Changing a minibinder against ribosomal-protein-alanine acetyltransferase

The starting design was a helical minibinder of 68 residues, and its target was ribosomal-protein-alanine acetyltransferase from Rhodobacterales. All structures and binding effects described here were computed rather than measured, and could be mistaken.

Target sequence: MTPIQMAKIHAAAFTKQRPWSEMEFATLIQSKLVFIIANSHCFALGRTVADEVELLTLATDPEQRRHGHAQDCLDRFHQEARARQASTSILEVALDNQAACRLYQNNHYNIVAERPNYYRRPNGQCITALIMSRAL

Starting binder sequence: QIDFEKLFRNPDEYFAPRLRRLRDKLKKKGREGIARYYDLRERFFEAKYDGDNAALEEVAIEIERVLQ

A model of the two together, with the target as the first chain:
């Protein structure tokens, strides 16, 4: 999966926030700490440091939701993170992203902290970010 | 006190063990400590992404202050 493909899927999946650009994805994947898990319709980016992996983003083509693509990518992301010796996985998710929050809770993630007013929507509304974590 | 040559030449190598120690220390302080840890962690990655050595130095100083 290329940076331009990632940017297209990300922009389609995250309509309530600034989409990440092709250049941002290109810069991220140059890091040896970053890895990609992808299928035809979904991708996940992970970054490892200090025995933690961070799920930087998990994006599914919105026309292909509910076909298990996000779950497949997330399962493979955890497998790769374990192979990289991570003992903990962390992520941030907008409080109002109910589908993602449910997905992560069903995958053993728990809320461990909150960052109030972290996301700013185009209409000026501020949304709390949830920091979620799981053991691997 | 801060090894600025290592910090600027190999920021990942400088920060990885310190981020582990920072996490362990701050997570003991509950949710506010956890949020502080991830804020500092995010500031490190942001500074590295931007190539901003001044920001890298600021984060390094802040982390060392918390660890001492």
């Amino acid at each position: 999966m290329t940076p331009i493909q990632m940017a297209k899927i990300h922009a389609a999946a995250f309509t309530k926030q600034r989409p990440w650009s092709e250049m941002e994805f290109a810069t991220l994947i140059q890091s040896k700490l970053v890895f990609i898990i992808a299928n035809s319709h979904c991708f996940a980016l992970g970054r490892t440091v200090a025995d933690e992996v961070e799920l930087l983003t998990l994006a599914t083509d919105p026309e292909q939701r509910r076909h298990g693509h996000a779950q497949d990518c997330l399962d493979r992301f955890h497998q790769e993170a374990r192979a990289r010796q991570a003992s903990t996985s962390i992520l941030e998710v907008a409080l109002d992203n109910q589908a993602a929050c449910r997905l992560y809770q069903n995958n053993h993630y728990n809320i461990v902290a909150e960052r109030p007013n972290y996301y700013r929507r185009p209409n000026g509304q501020c949304i709390t970010a949830l920091i979620m974590s799981r053991a691997l | 006190q801060i090894d600025f040559e290592k910090l600027f030449r190999n920021p990942d190598e400088y920060f990885a063990p310190r981020l582990r120690r920072l996490r362990d220390k701050l997570k003991k302080k509950g949710r506010e400590g956890i949020a502080r840890y991830y804020d500092l962690r995010e500031r490190f990655f942001e500074a590295k992404y931007d190539g901003d050595n001044a920001a890298l130095e600021e984060v390094a100083i802040e982390i060392e202050r918390v660890l001492q």

The binder laid its second and third helices against the target's strands and neighbouring loops. From helix 2, Asp12 touched target Leu33, Arg20 formed a salt bridge with target Asp51, and Arg23 paired with target Asp51 and Glu52. On helix 3, Arg31, Ile34 and Tyr38 covered a nonpolar patch made of target Ile90, Val112, Ala113 and Ile131. The binder's Asp39, Arg41 and Glu42 met charged target side chains, while its Phe45 and Tyr49 supplied aromatic contacts farther along.

Mutant 1. The changes were R23E and F45L. Arg23 had paired with target Asp51 and Glu52, and Phe45 had rested on target Arg47 and Val49. Mutant and template, here the starting design, were predicted to bind about the same. Glu23 faced the like charge of target Glu52, Leu45 only grazed its partners, and binder Arg20 and Tyr37 lost polar contacts. Gains elsewhere may have compensated: binder Arg41 moved away from target Arg47 and touched Val49, and binder Tyr49 hydrogen-bonded to the backbone of target Leu28.

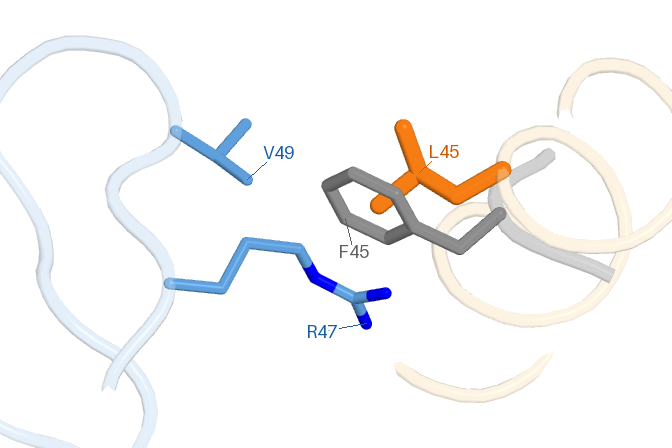
F45L beside target Arg47 and Val49, with the old side chain gray, the new one orange and target residues blue. Only one of the repeated predictions is pictured each time, with dashes for its possible hydrogen bonds; a bond that most other predictions lack is treated as absent in the text.

Mutant 2. R23L and D39F put hydrophobic side chains where Arg23 had paired with target Asp51 and Glu52, and Asp39 with target Arg115. The computed outcome was negative for binding. The mutant could not be placed reliably on the target. Since mutant 1 had tolerated losing Arg23, the loss of Asp39 was a plausible cause, though neither change was isolated.

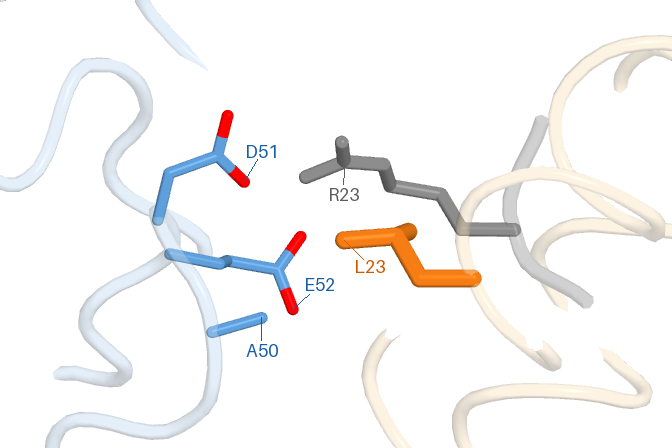
R23L with target Ala50, Asp51 and Glu52.

Mutant 3. F45Y added a hydroxyl to the ring that lay against target Arg47 and Val49. Predicted engagement of the target waned. No dependable model of the complex emerged, but burying a hydroxyl without a hydrogen-bond partner is costly, and that may have happened here.

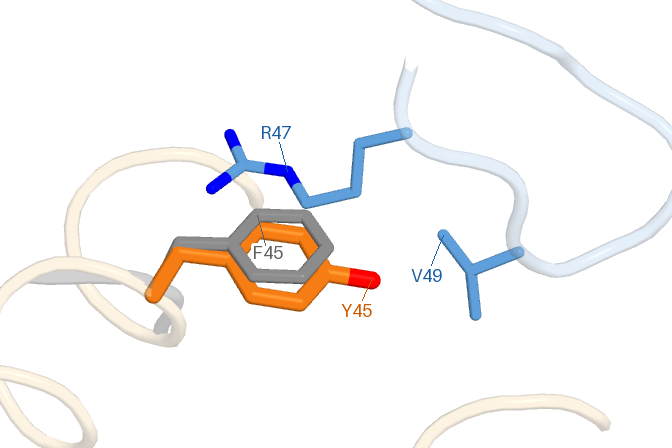
F45Y overlaid on the template's pose, with target Arg47 and Val49.

Mutant 4. D12W came with R41L. Asp12 had touched target Leu33, while Arg41 had bridged target Glu52 and Glu54, close to Arg47. The swap was predicted to leave a far weaker binder, whose position on the target was uncertain. Leucine cannot balance the charge of those glutamates, a likely cost, although the bulky tryptophan may also have interfered.

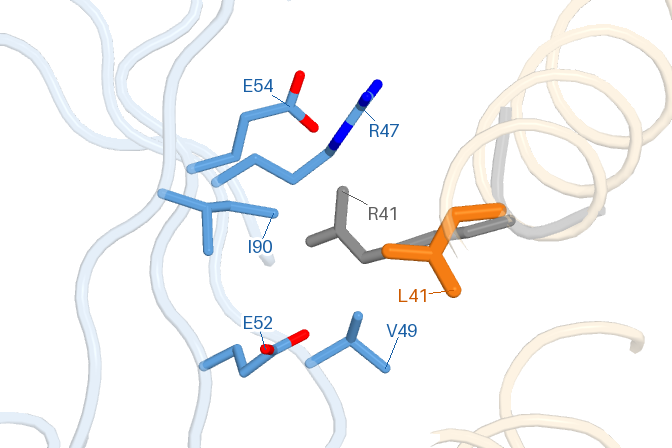
R41L overlaid on the template's pose, with target Arg47, Val49, Glu52, Glu54 and Ile90.

Mutant 5. A16P and Y49F replaced Ala16, which grazed target Val49 and Ala50 from helix 2, and Tyr49, which leaned on target Thr27. The mutant was expected to bind about as well as the template. Pro16 settled against target Val49, and Phe49 touched target Glu24 and Thr27. The tyrosine hydroxyl therefore seemed dispensable, though proline tends to strain helices and opposing effects could have cancelled.

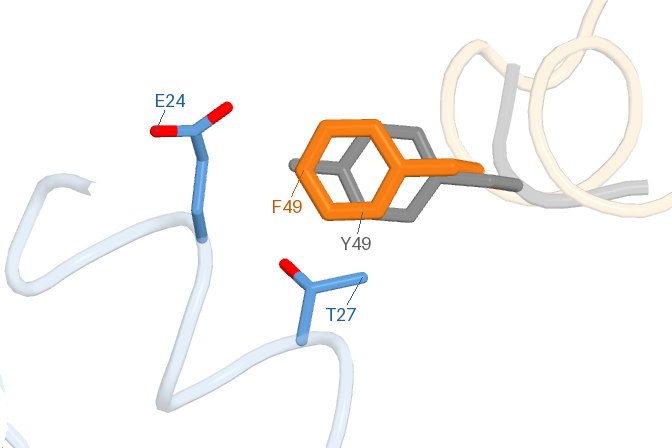
Y49F with target Glu24 and Thr27.

Mutant 6. Y38M replaced a tyrosine that hydrogen-bonded to target Glu52 and covered target Ile90 and Ile131. The computed effect on binding was strongly positive. Met38 gave up the hydrogen bond, kept both isoleucine contacts and reached target Glu92. A flexible, nonpolar chain probably fitted this strand surface better than a rigid ring, showing that fit can outweigh a hydrogen bond. This mutant became the template.

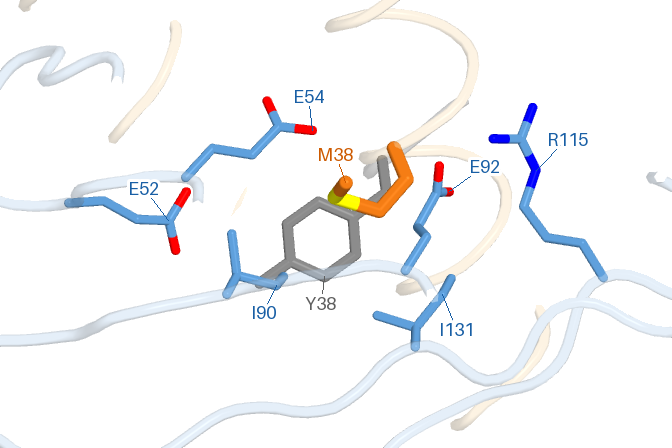
Y38M with target Glu52, Glu54, Ile90, Glu92, Arg115 and Ile131.

Mutant 7. D12E and R41K each preserved a charge. Asp12 had touched target Leu33, and Arg41 had paired with target Glu52 and Glu54. Modelled engagement fell sharply. The binder sat differently: Glu12 had no lasting partner, and Lys41 touched target Val49 and paired with Asp51 and Glu52, leaving Glu54. The substitutions may have tipped this template into a poorer arrangement.

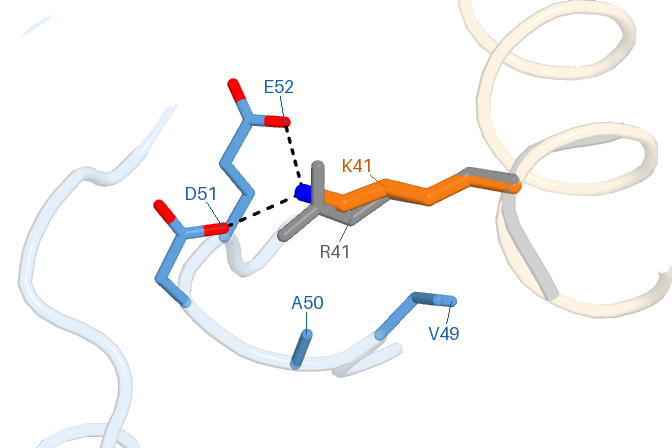
R41K, with the template overlaid on the mutant's pose, beside target Val49, Ala50, Asp51 and Glu52.

Mutant 8. R41K was combined with E42G. Arg41 had bridged target Glu52 and Glu54, while Glu42, near target Glu92, had paired with target Arg115 and hydrogen-bonded to Tyr118. These changes left a much weaker binder in the prediction, with no trustworthy placement. Glycine removes the side chain and destabilizes helices, either of which could have mattered, but its effect was not separated from that of lysine.

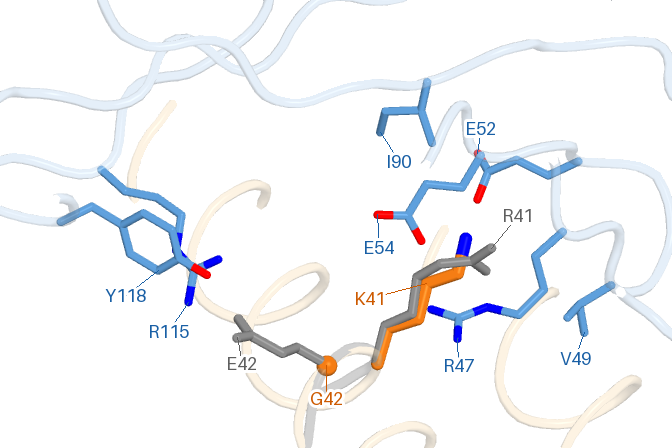
R41K and E42G overlaid on the template's pose, with target residues including Glu52, Glu54, Arg115 and Tyr118.

Mutant 9. A16I was paired with E57A. Ala16 had only brushed target Val49 and Ala50, and Glu57 on helix 4 had no persistent contact. Against the template, the mutant was predicted to bind tighter. Ile16 lay against target Val49, while Ala57 stayed out of the interface. Added hydrophobic contact was the simplest explanation, though an indirect contribution from Ala57 remained possible. Both changes joined Y38M in the template.

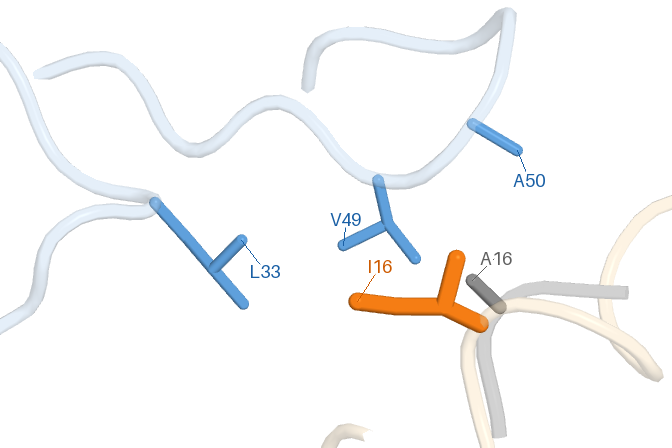
A16I with target Leu33, Val49 and Ala50.

Mutant 10. I34F and F45Y enlarged Ile34, which covered target Val112 and Ala113, and Phe45, which in this template touched target Leu33, Arg47 and Val49. The computed result was strongly negative for binding. Phe34 lost contact with target Ala113, and Tyr45 with target Leu33. Bigger side chains apparently fitted less well, in keeping with mutant 3, although the share due to Phe34 was unknown.

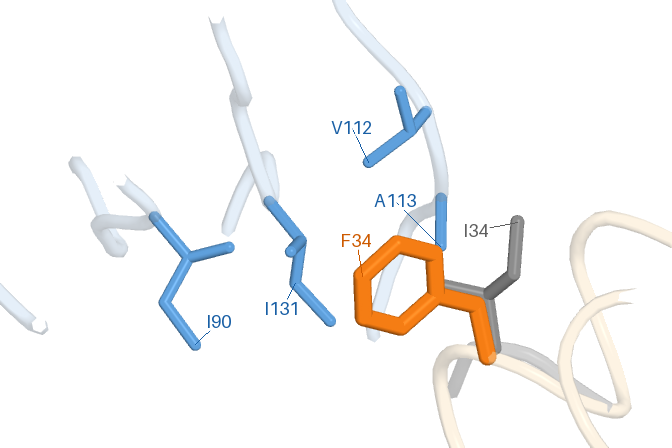
I34F with target Ile90, Val112, Ala113 and Ile131.

Mutant 11. R31F replaced an arginine lying across target Val112 and Ala113. Engagement was predicted to weaken. Phe31 touched the same residues, so the contacts did not explain the decline.

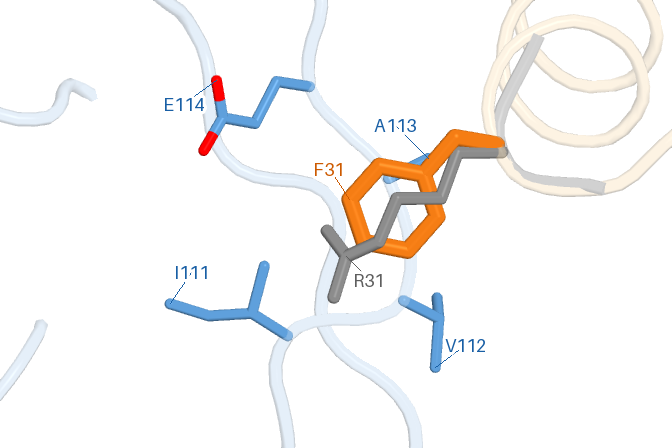
R31F with target Ile111, Val112, Ala113 and Glu114.

Mutant 12. D12E and R41K were made on the current template, where Asp12 skimmed target Leu33 and Arg41 bridged target Glu52 and Glu54 near Arg47. Swapping them in was predicted to give a stronger binder. Glu12 rested on target Leu33 and hydrogen-bonded to target Ser31. Lys41 kept both salt bridges without sitting close to the positive target Arg47. Longer reach at position 12 and less repulsion at 41 may both have helped. The same pair had fared badly in mutant 7, before A16I and E57A, so those changes perhaps steadied the arrangement in which it was useful. D12E and R41K entered the template.

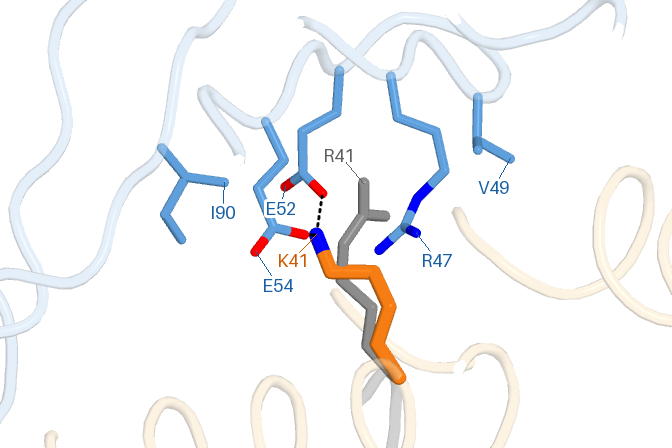
R41K with target Arg47, Val49, Glu52, Glu54 and Ile90.

Mutant 13. Y49A came with N53R. Tyr49 had leaned on target Thr27, while Asn53 on helix 4 had no regular partner. The mutant was predicted to bind far more weakly than the template. The binder shifted, and neither new residue held a contact. The ring may have anchored this end of helix 3, a role phenylalanine could fill in mutant 5, but the added positive charge could also have contributed.

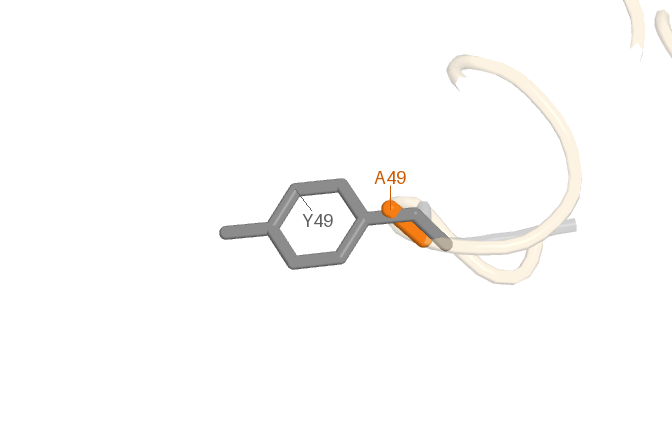
Y49A, with the template overlaid on the mutant's pose and no target residue near enough to draw.

Mutant 14. E12R and R23F replaced Glu12, which contacted target Ser31 and Leu33, and Arg23, which paired with target Asp51 and Glu52. The computed outcome was heavily unfavorable for binding. In an altered pose, Arg12 found no stable partner and Phe23 lay on target Ile90. Losing Arg23 had been tolerated in mutant 1, so the reversal at position 12 or the new ring's attraction to a nonpolar patch may have displaced the binder.

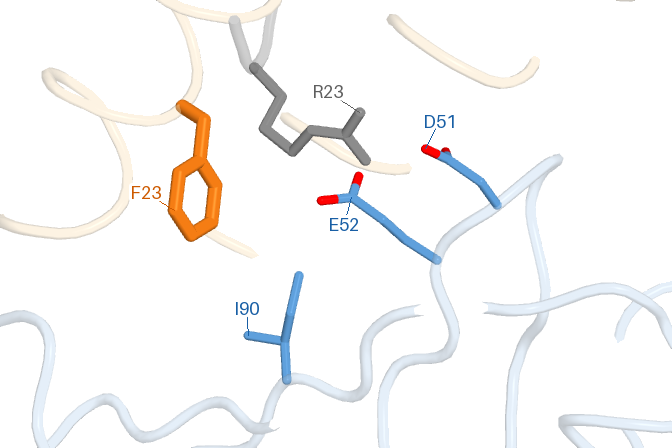
R23F with target Asp51, Glu52 and Ile90.

Mutant 15. D39E lengthened the acidic side chain that paired with target Arg115. Predicted engagement dropped steeply, and the complex could not be modelled with confidence. Because the charge was unchanged and no other change was present, the site probably depended on aspartate's shorter reach.

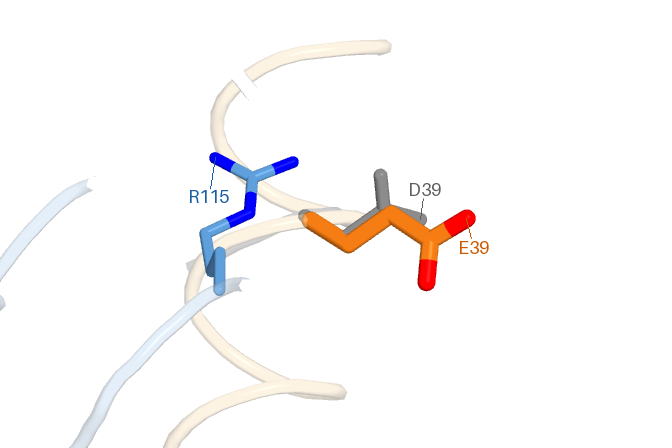
D39E overlaid on the template's pose, with target Arg115.

Mutant 16. E42I was combined with Y49E. Glu42 had engaged target Arg115 and Tyr118 near Glu92, and Tyr49 had touched target Thr27. The substitutions were expected to leave a far weaker binder, and no reliable pose was found. Any relief from repulsion with target Glu92 was presumably outweighed by losing the polar contacts, the aromatic ring, or both.

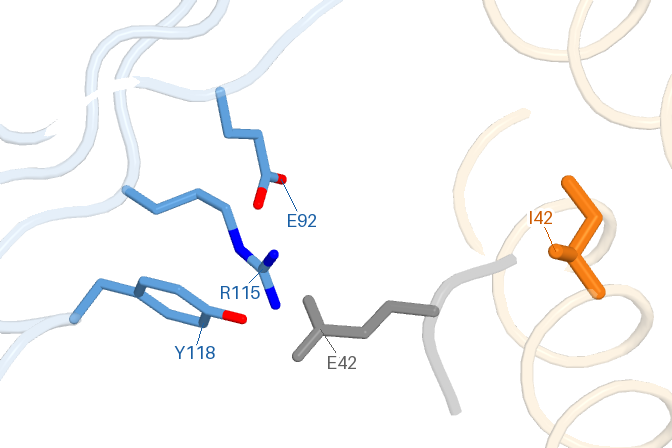
E42I overlaid on the template's pose, with target Glu92, Arg115 and Tyr118.

The best design overall was mutant 12, carrying D12E, A16I, Y38M, R41K and E57A. It was predicted to bind far better than the starting design, and its interface was modelled with confidence.

Final binder sequence: QIDFEKLFRNPEEYFIPRLRRLRDKLKKKGREGIARYMDLKERFFEAKYDGDNAALAEVAIEIERVLQ

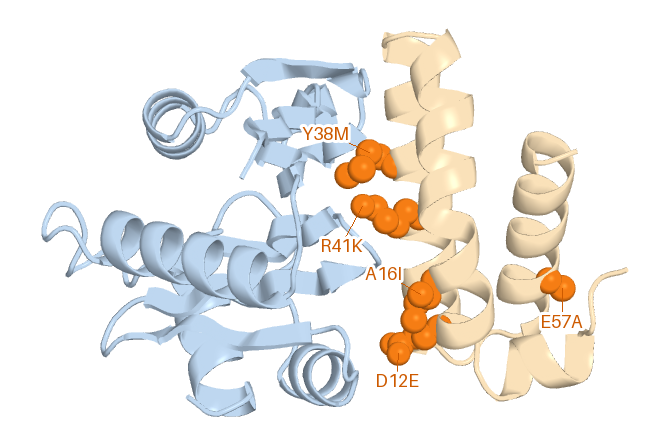
The whole final complex, with the target pale blue, the binder pale orange and side chains that differ from the start as orange spheres.

For this target, the predictions favored a charged centre on helix 3 with well-fitted nonpolar contacts on either side. At the centre, binder Asp39 and Glu42 met target Arg115, with Glu42 also reaching Tyr118, and a positive residue at binder position 41 met target Glu52 and Glu54. On one side, flexible Met38 suited target Ile90 and Ile131, while binder Arg31 and Ile34 covered target Val112 and Ala113. On the other, binder Phe15, Ile16, Leu19 and Phe45 gathered around target Val49, and an aromatic ring at binder position 49 lay on target Thr27. Binder Arg20 and Arg23 complemented the acidic patch at target Asp51 and Glu52, although Arg23 was replaceable in one combination.

The predictions argued against Phe31, Glu39 and Tyr45 in the binder, each unfavorable alone, and less directly against removing the charge at 41 or 42 or the ring at 49. They favored Glu12 with Lys41 only once Ile16 and Ala57 were present, so even changes that preserved charge had to be judged on the template that would carry them.